Designing a minibinder for a UPF0033 domain-containing protein from Chloroflexota

Target sequence: MDRRQSDRTYQLIGCPDFLSHRKGIPMALKQLDVRGEICPYPMMKTVQALKKLSPADQGLEVITDHAPALETIPTQAARLGYQATIEETGSPEWRITLTRS

Starting binder: GISRKELLDFMKRTLDKIVKYADEKDIKKLKKFSLEQEKEVERMIKNSNFSDEMEEIASFYKDFLGGDAKYLESDEEIEKYKKGVKALVKEYQ

Predicted starting complex, target first:
């Protein structure tokens, strides 16, 4: 589908592929790497990072190798209005994607 | 209500017992005590008029006690847990 979906400025630069296929219109998932850290630091750094997100940021990707973070990070993120999905990316390594609910 | 000092004093007393049980390698006591203290922190949050800062401190402590204690199965995990509780208490001293 043509995304003439609304705006405007994006259409006018004349290259829809540039806008829509730009690798990551960098919207919005900031990255936080807390591998090698143990509780409480994965949880605490995640909360600090979530509080620093700008309105343009849709969320945060957290990379951790600390298994308890799989419970503590989603729990704290939910208090701030973010939902979590978890992907195993190594053994042990996970990516926790936190997006606004 | 509970003051910031009273909350931190509770966290320190909880830490002292966690260190004791961790040094004894008593996994069963360590897990049971940690989960009991998680419930106590939850009651404090519910029944106290915490500032935003105090609620954040307490919720971190509660989630650490409940979340990390569930993974304790080995001496290595006990040592990591002990270090984590110490670090959390130190962060807010």
């Amino acid at each position: 589908m043509d995304r003439r979906q609304s705006d405007r400025t994006y259409q006018l630069i004349g290259c829809p592929d540039f806008l829509s296929h730009r690798k990551g219109i960098p919207m919005a998932l900031k990255q936080l790497d807390v591998r090698g850290e143990i509780c409480p630091y994965p949880m605490m750094k995640t909360v600090q990072a979530l509080k620093k997100l700008s309105p343009a940021d849709q969320g945060l990707e957290v990379i951790t190798d600390h298994a308890p973070a799989l419970e503590t990070i989603p729990t704290q993120a939910a208090r701030l209005g973010y939902q979590a999905t978890i992907e195993e990316t190594g053994s042990p390594e996970w990516r926790i994607t936190l997006t606004r609910s | 209500g509970i003051s910031r000092k009273e909350l931190l004093d509770f966290m320190k007393r909880t830490l002292d017992k966690i260190v004791k049980y961790a040094d004894e390698k008593d996994i069963k006591k360590l897990k049971k005590f940690s989960l009991e203290q998680e419930k106590e922190v939850e009651r404090m949050i519910k029944n106290s008029n915490f500032s935003d800062e105090m609620e954040e401190i307490a919720s971190f402590y509660k989630d650490f006690l409940g979340g990390d204690a569930k993974y304790l199965e080995s001496d290595e995990e006990i040592e990591k847990y002990k270090k984590g509780v110490k670090a959390l208490v130190k962060e807010y001293q």

Every structure and binding effect described here is a computed prediction, and none has been measured.

Round 1. We need a binder at least as good as the current lead, for now the starting design. Does Lys70Arg clear that bar? Yes, it is predicted to match it. At this position in the binder's third helix, either side chain forms a salt bridge with the target's Glu71, so the two positive groups seem interchangeable. An even result leaves the lead unchanged.

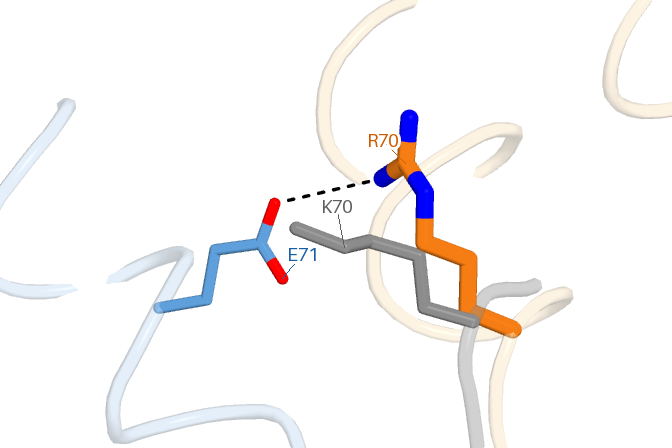
Lys70Arg beside the target's Glu71, with the old side chain gray, the new one orange and target residues blue. The close-ups each come from a single predicted structure, whose polar contacts are dashed; the discussion ignores those that don't recur across predictions.

Round 2. Is Asp63Glu bad news for binding? No, in the prediction it is neither good nor bad. Asp63, also in the third helix, rests against the target's Thr75 and hydrogen-bonds to its Gln76. The longer glutamate keeps only the Thr75 contact, which suggests that this hydrogen bond is dispensable. Aspartate stays.

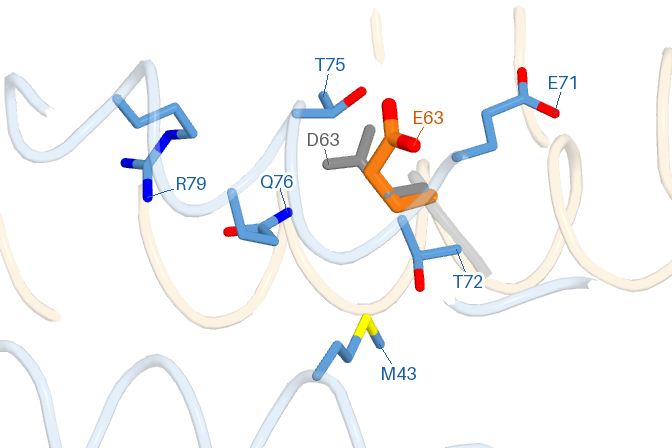
Asp63Glu with the target's Met43, Glu71, Thr72, Thr75, Gln76 and Arg79.

Round 3. Does Glu56Pro undermine what the current lead does well? Yes, predicted binding weakens. Glu56, in the third helix, forms a salt bridge with the target's Lys51, while the variant has no reliable placement on the target. Proline removes the charge and tends to disrupt helices, and this round cannot separate those effects. The swap is dropped.

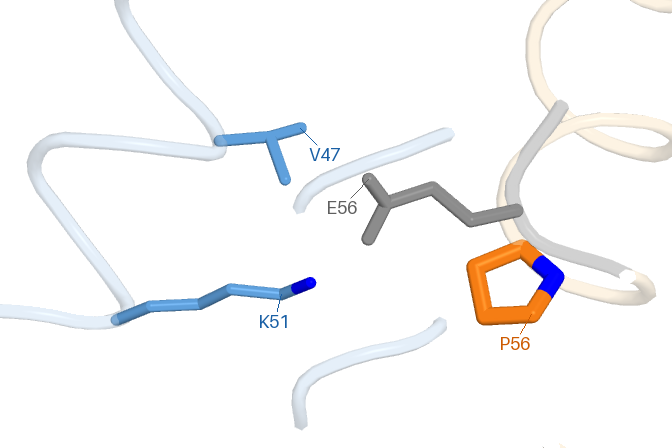
Glu56Pro laid onto the earlier design's pose, with the target's Val47 and Lys51.

Round 4. Does Glu91Asp measure up to the current lead? Yes, its computed binding is about equal. Glu91, in the binder's fourth helix, lies against the target's Met44, whereas the shorter aspartate only grazes Met44 and nearby Tyr41. Close packing here appears optional, at least while the negative charge remains. Glutamate stays.

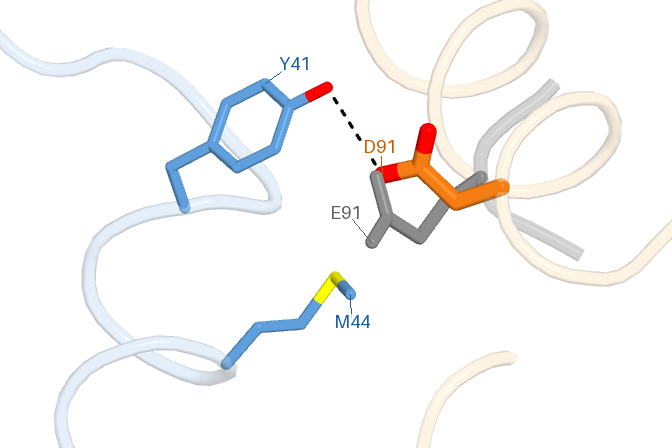
Glu91Asp with the target's Tyr41 and Met44.

Round 5. Is Phe60Ser bad news? Yes, the variant is expected to bind less well. From the third helix, the Phe60 ring nestles among the target's Met43, Met44, Val47 and Gln76. With serine, the modelled binding position becomes uncertain, probably because a small polar side chain cannot cover this largely oily patch. The lead keeps its ring.

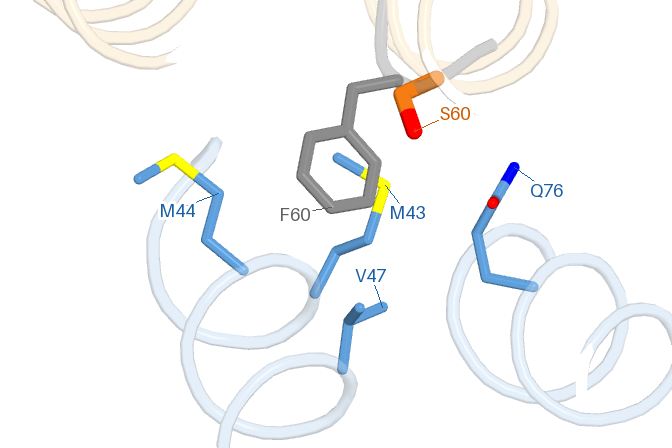
Phe60Ser with the target's Met43, Met44, Val47 and Gln76.

Round 6. Does Glu56Ala undercut the current lead? Yes, it lowers predicted binding, and again no dependable arrangement of the complex emerges. Alanine, unlike proline, is comfortable in a helix, but it cannot pair with the target's Lys51 either. The lost salt bridge is the likeliest cause common to both results, and Glu56 remains.

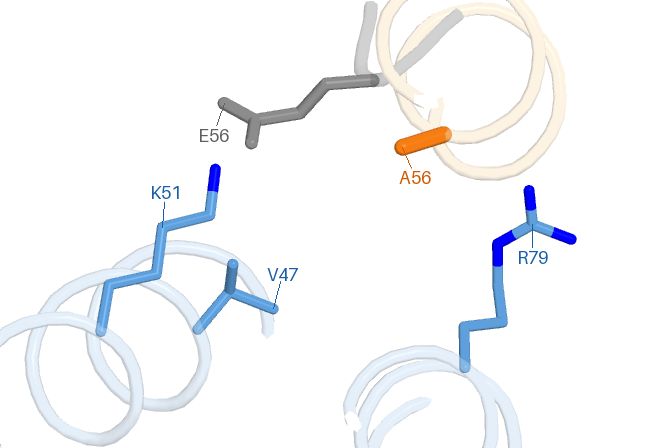
Glu56Ala with the target's Val47, Lys51 and Arg79.

Round 7. Can Phe60Asn equal the current lead? No, it is predicted to fall short, and where the variant would sit is unclear. Asparagine is larger than serine, but its polar amide is a poor substitute for a ring against the target's methionines and Val47. Both rejected swaps point to a need for hydrophobic bulk.

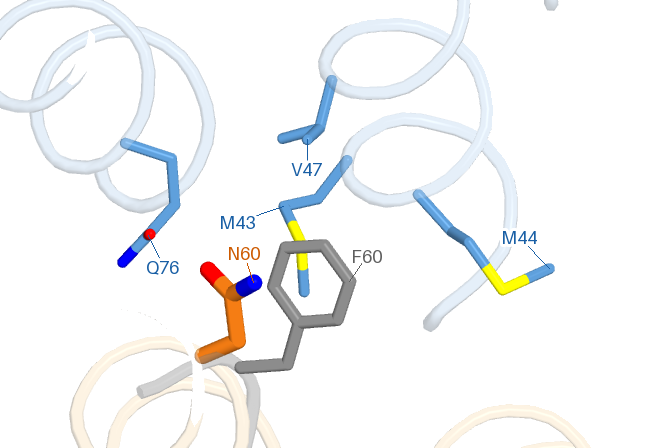
Phe60Asn with the target's Met43, Met44, Val47 and Gln76.

Round 8. Does Tyr81Phe spell trouble for binding? No, it is very good news, with a large predicted gain. Neither residue at this fourth-helix position makes lasting contact with the target, so contacts do not explain the result. Removing the hydroxyl may help the binder's own packing, though that is a guess. This variant becomes the current lead.

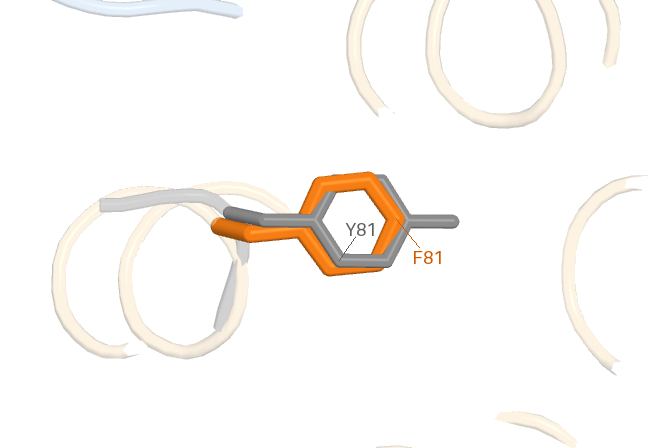
Tyr81Phe, with no target residue close enough to draw.

Round 9. Does Lys70Tyr undermine the current lead? Yes, computed binding declines. Lysine forms a salt bridge with the target's Glu71, while the neutral tyrosine finds no steady partner on the target. Since arginine kept both the bridge and the predicted binding, positive charge looks like the useful feature. Lysine is retained.

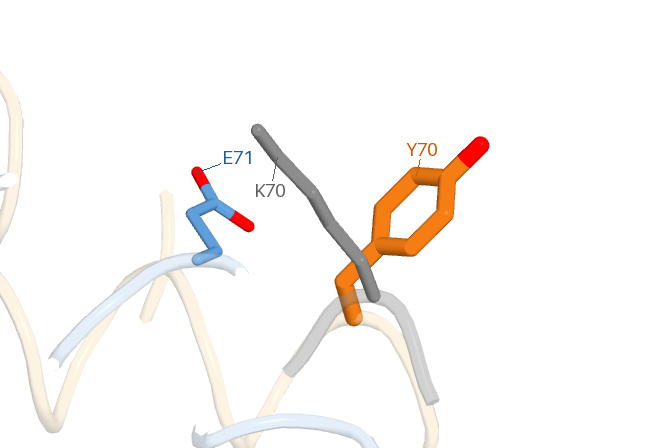
Lys70Tyr with the target's Glu71.

Round 10. Does Ser34Ala clear the bar set by the current lead? Yes, and it is predicted to surpass it. The position lies in the binder's second helix and has no steady target contact before or after, so the interface offers no explanation. Alanine favors helices more than serine does and may steady the fold. The swap joins Tyr81Phe in the lead.

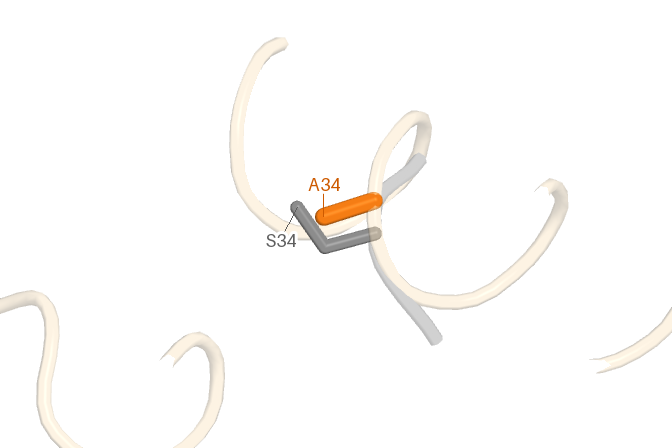
Ser34Ala, with no target residue near enough to show.

Round 11. Is Asp63Ser bad news? No, it is good news for predicted binding. Serine keeps aspartate's hydrogen bond to the target's Gln76 and trades the contact with Thr75 for contacts with Met43 and Thr72. A small, uncharged polar group may fit beside the target's methionine better than either acid does. The lead now carries Ser63 too.

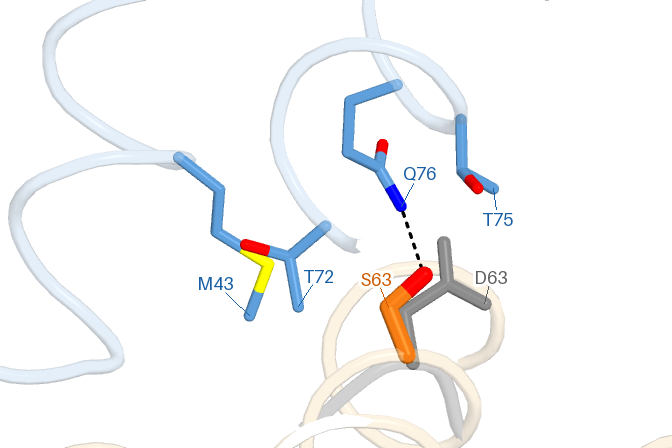
Asp63Ser with the target's Met43, Thr72, Thr75 and Gln76.

Round 12. Does Glu73Asn erode what the current lead has? No, the variant keeps pace in the prediction. This binder residue sits in a loop, and neither version holds a contact with the target, which fits the indifference to losing its charge. The swap is not carried forward.

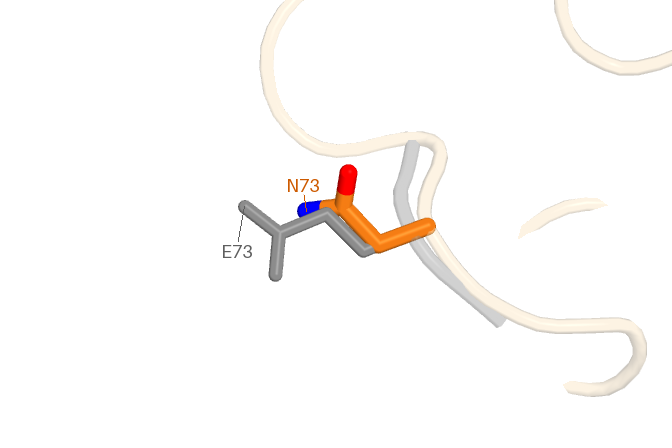
Glu73Asn, with no target residue within drawing range.

Round 13. Is Glu91Lys at least as good as the current lead? No, its predicted binding falls far short. Glutamate lies against the target's Met44, but with lysine the binder has no trustworthy placement. Aspartate gave up most of that packing without penalty, so the reversed charge is the likelier cause, although the contacts reveal no charged partner. Glu91 stays.

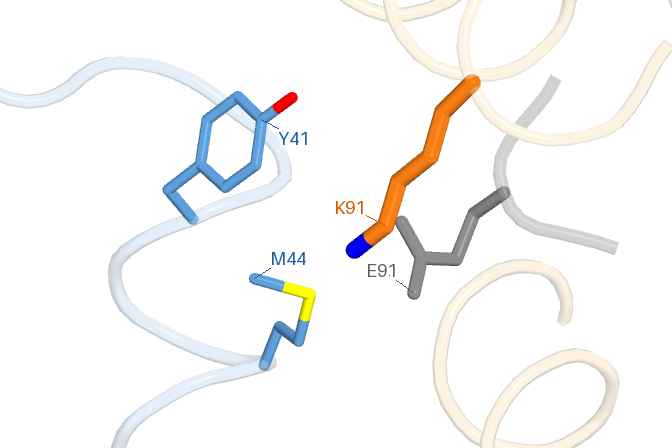
Glu91Lys with the target's Tyr41 and Met44.

Round 14. Is Ser59Ala bad news for binding? Yes, the predicted loss is large. In the current lead, this third-helix serine hydrogen-bonds through its side chain to the target's Gln76 and Arg79. Alanine preserves a backbone hydrogen bond to Gln76 and the packing against Arg79, but loses both side-chain bonds. The hydroxyl therefore seems to be what counts, and serine is kept.

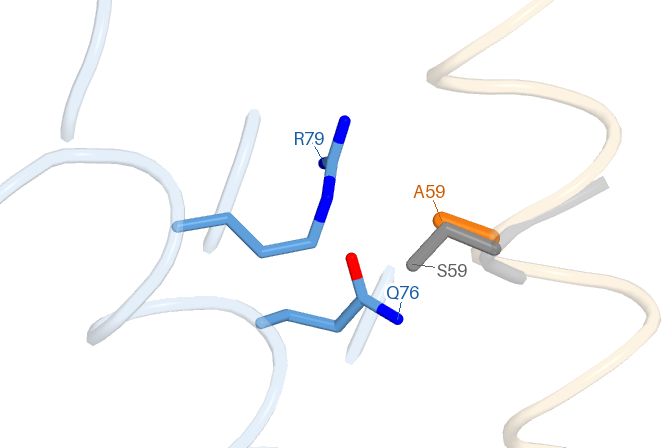
Ser59Ala with the target's Gln76 and Arg79.

Round 15. Does Tyr71Ile undermine the current lead? Yes, computed binding drops sharply. The binder's Tyr71, in the third helix, covers the target's Ala67 and Pro68, whereas isoleucine reaches only Pro68. Aromatic rings stack well on proline, and a shorter, branched side chain probably cannot supply the same broad face. The swap is discarded.

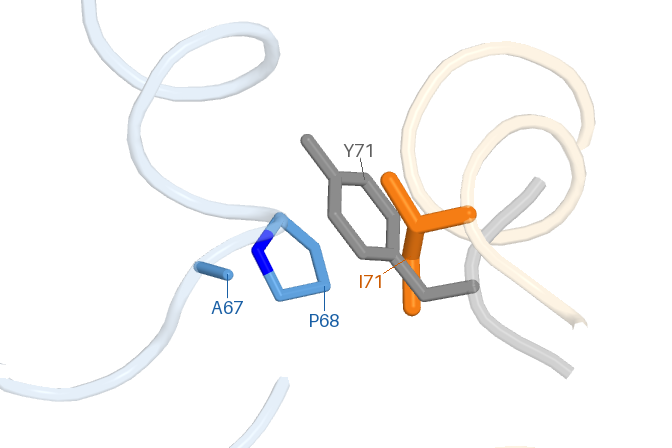
Tyr71Ile with the target's Ala67 and Pro68.

Round 16. Does Asp68Asn meet the current lead's standard? Yes, it is predicted to match it. Both residues, in the third helix, touch the target's Cys39 and Pro68. Asparagine loses the hydrogen bond to the target's His66, and the binder's Ser63 loses touch with the target's Met43, so neither interaction looks essential. Aspartate stays.

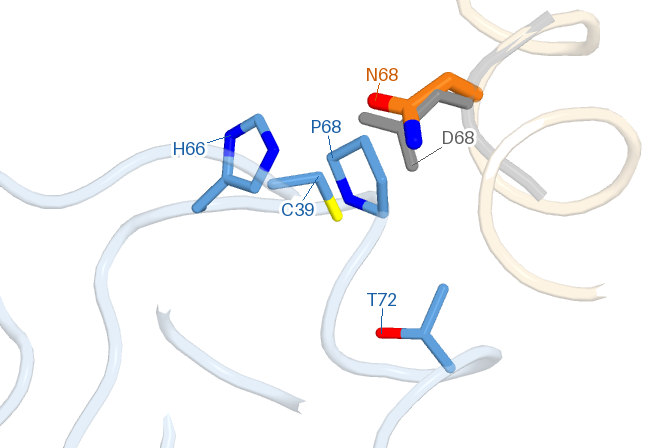
Asp68Asn with the target's Cys39, His66, Pro68 and Thr72.

Round 17. Is Phe64Tyr bad news? Yes, predicted binding is much weaker. Phe64, in the third helix, sits against the target's Cys39, but tyrosine meets the target's Pro68 instead and the binder shifts. Its Glu56 loses the salt bridge to Lys51, and its Ser59 loses the backbone bond to Gln76 and the hydrogen bond to Arg79.

New contacts, from the binder's Glu55, Glu56 and Phe60 to the target's Gln76, Met43 and Cys39 respectively, apparently do not compensate. The original site may have no room for a hydroxyl, and phenylalanine stays.

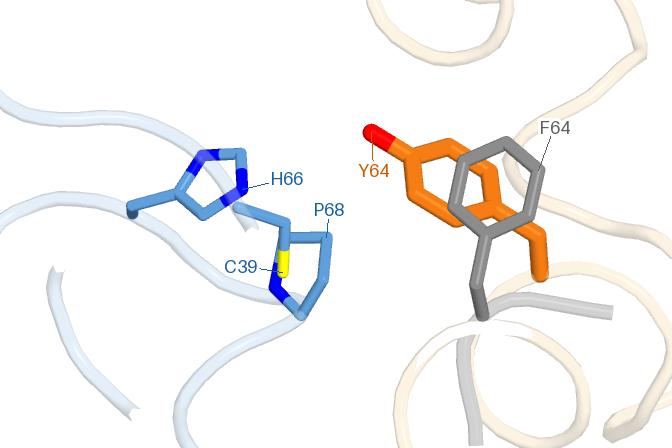
Phe64Tyr with the old binder laid onto the new pose, beside the target's Cys39, His66 and Pro68.

The best design overall is Ser34Ala/Asp63Ser/Tyr81Phe. It is predicted to bind far better than the starting design, and its interface is modelled with confidence.

Final binder: GISRKELLDFMKRTLDKIVKYADEKDIKKLKKFALEQEKEVERMIKNSNFSDEMEEIASFYKSFLGGDAKYLESDEEIEKFKKGVKALVKEYQ

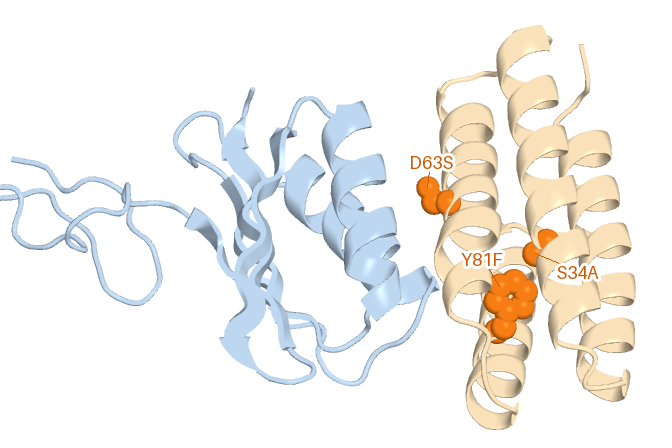
The final complex, with the target pale blue, the binder pale orange and the side chains that differ from the start as orange spheres.

What does this target want from a binder? The predictions favor an interface built on the third helix, with three aromatic side chains: Phe60 on the target's Met43, Met44 and Val47, Phe64 on its Cys39, and Tyr71 across its Ala67 and Pro68. Around them they favor an acid at binder position 56 for the target's Lys51, a positive charge at 70 for its Glu71, a serine hydroxyl at 59 for its Gln76 and Arg79, and serine over an acid at 63. Position 68 accepts aspartate or asparagine.

In the fourth helix, either acid serves at 91, while the binder's Lys80, Ala87 and Leu88 make untested contacts with the target's Ile38, Pro40 and Tyr41. Away from the interface, the predictions prefer Phe81 and Ala34. They advise against removing the charge at 56 or 70, reversing it at 91, putting small polar residues at 60, trading the ring at 71 for isoleucine, removing the hydroxyl at 59, or adding one at 64.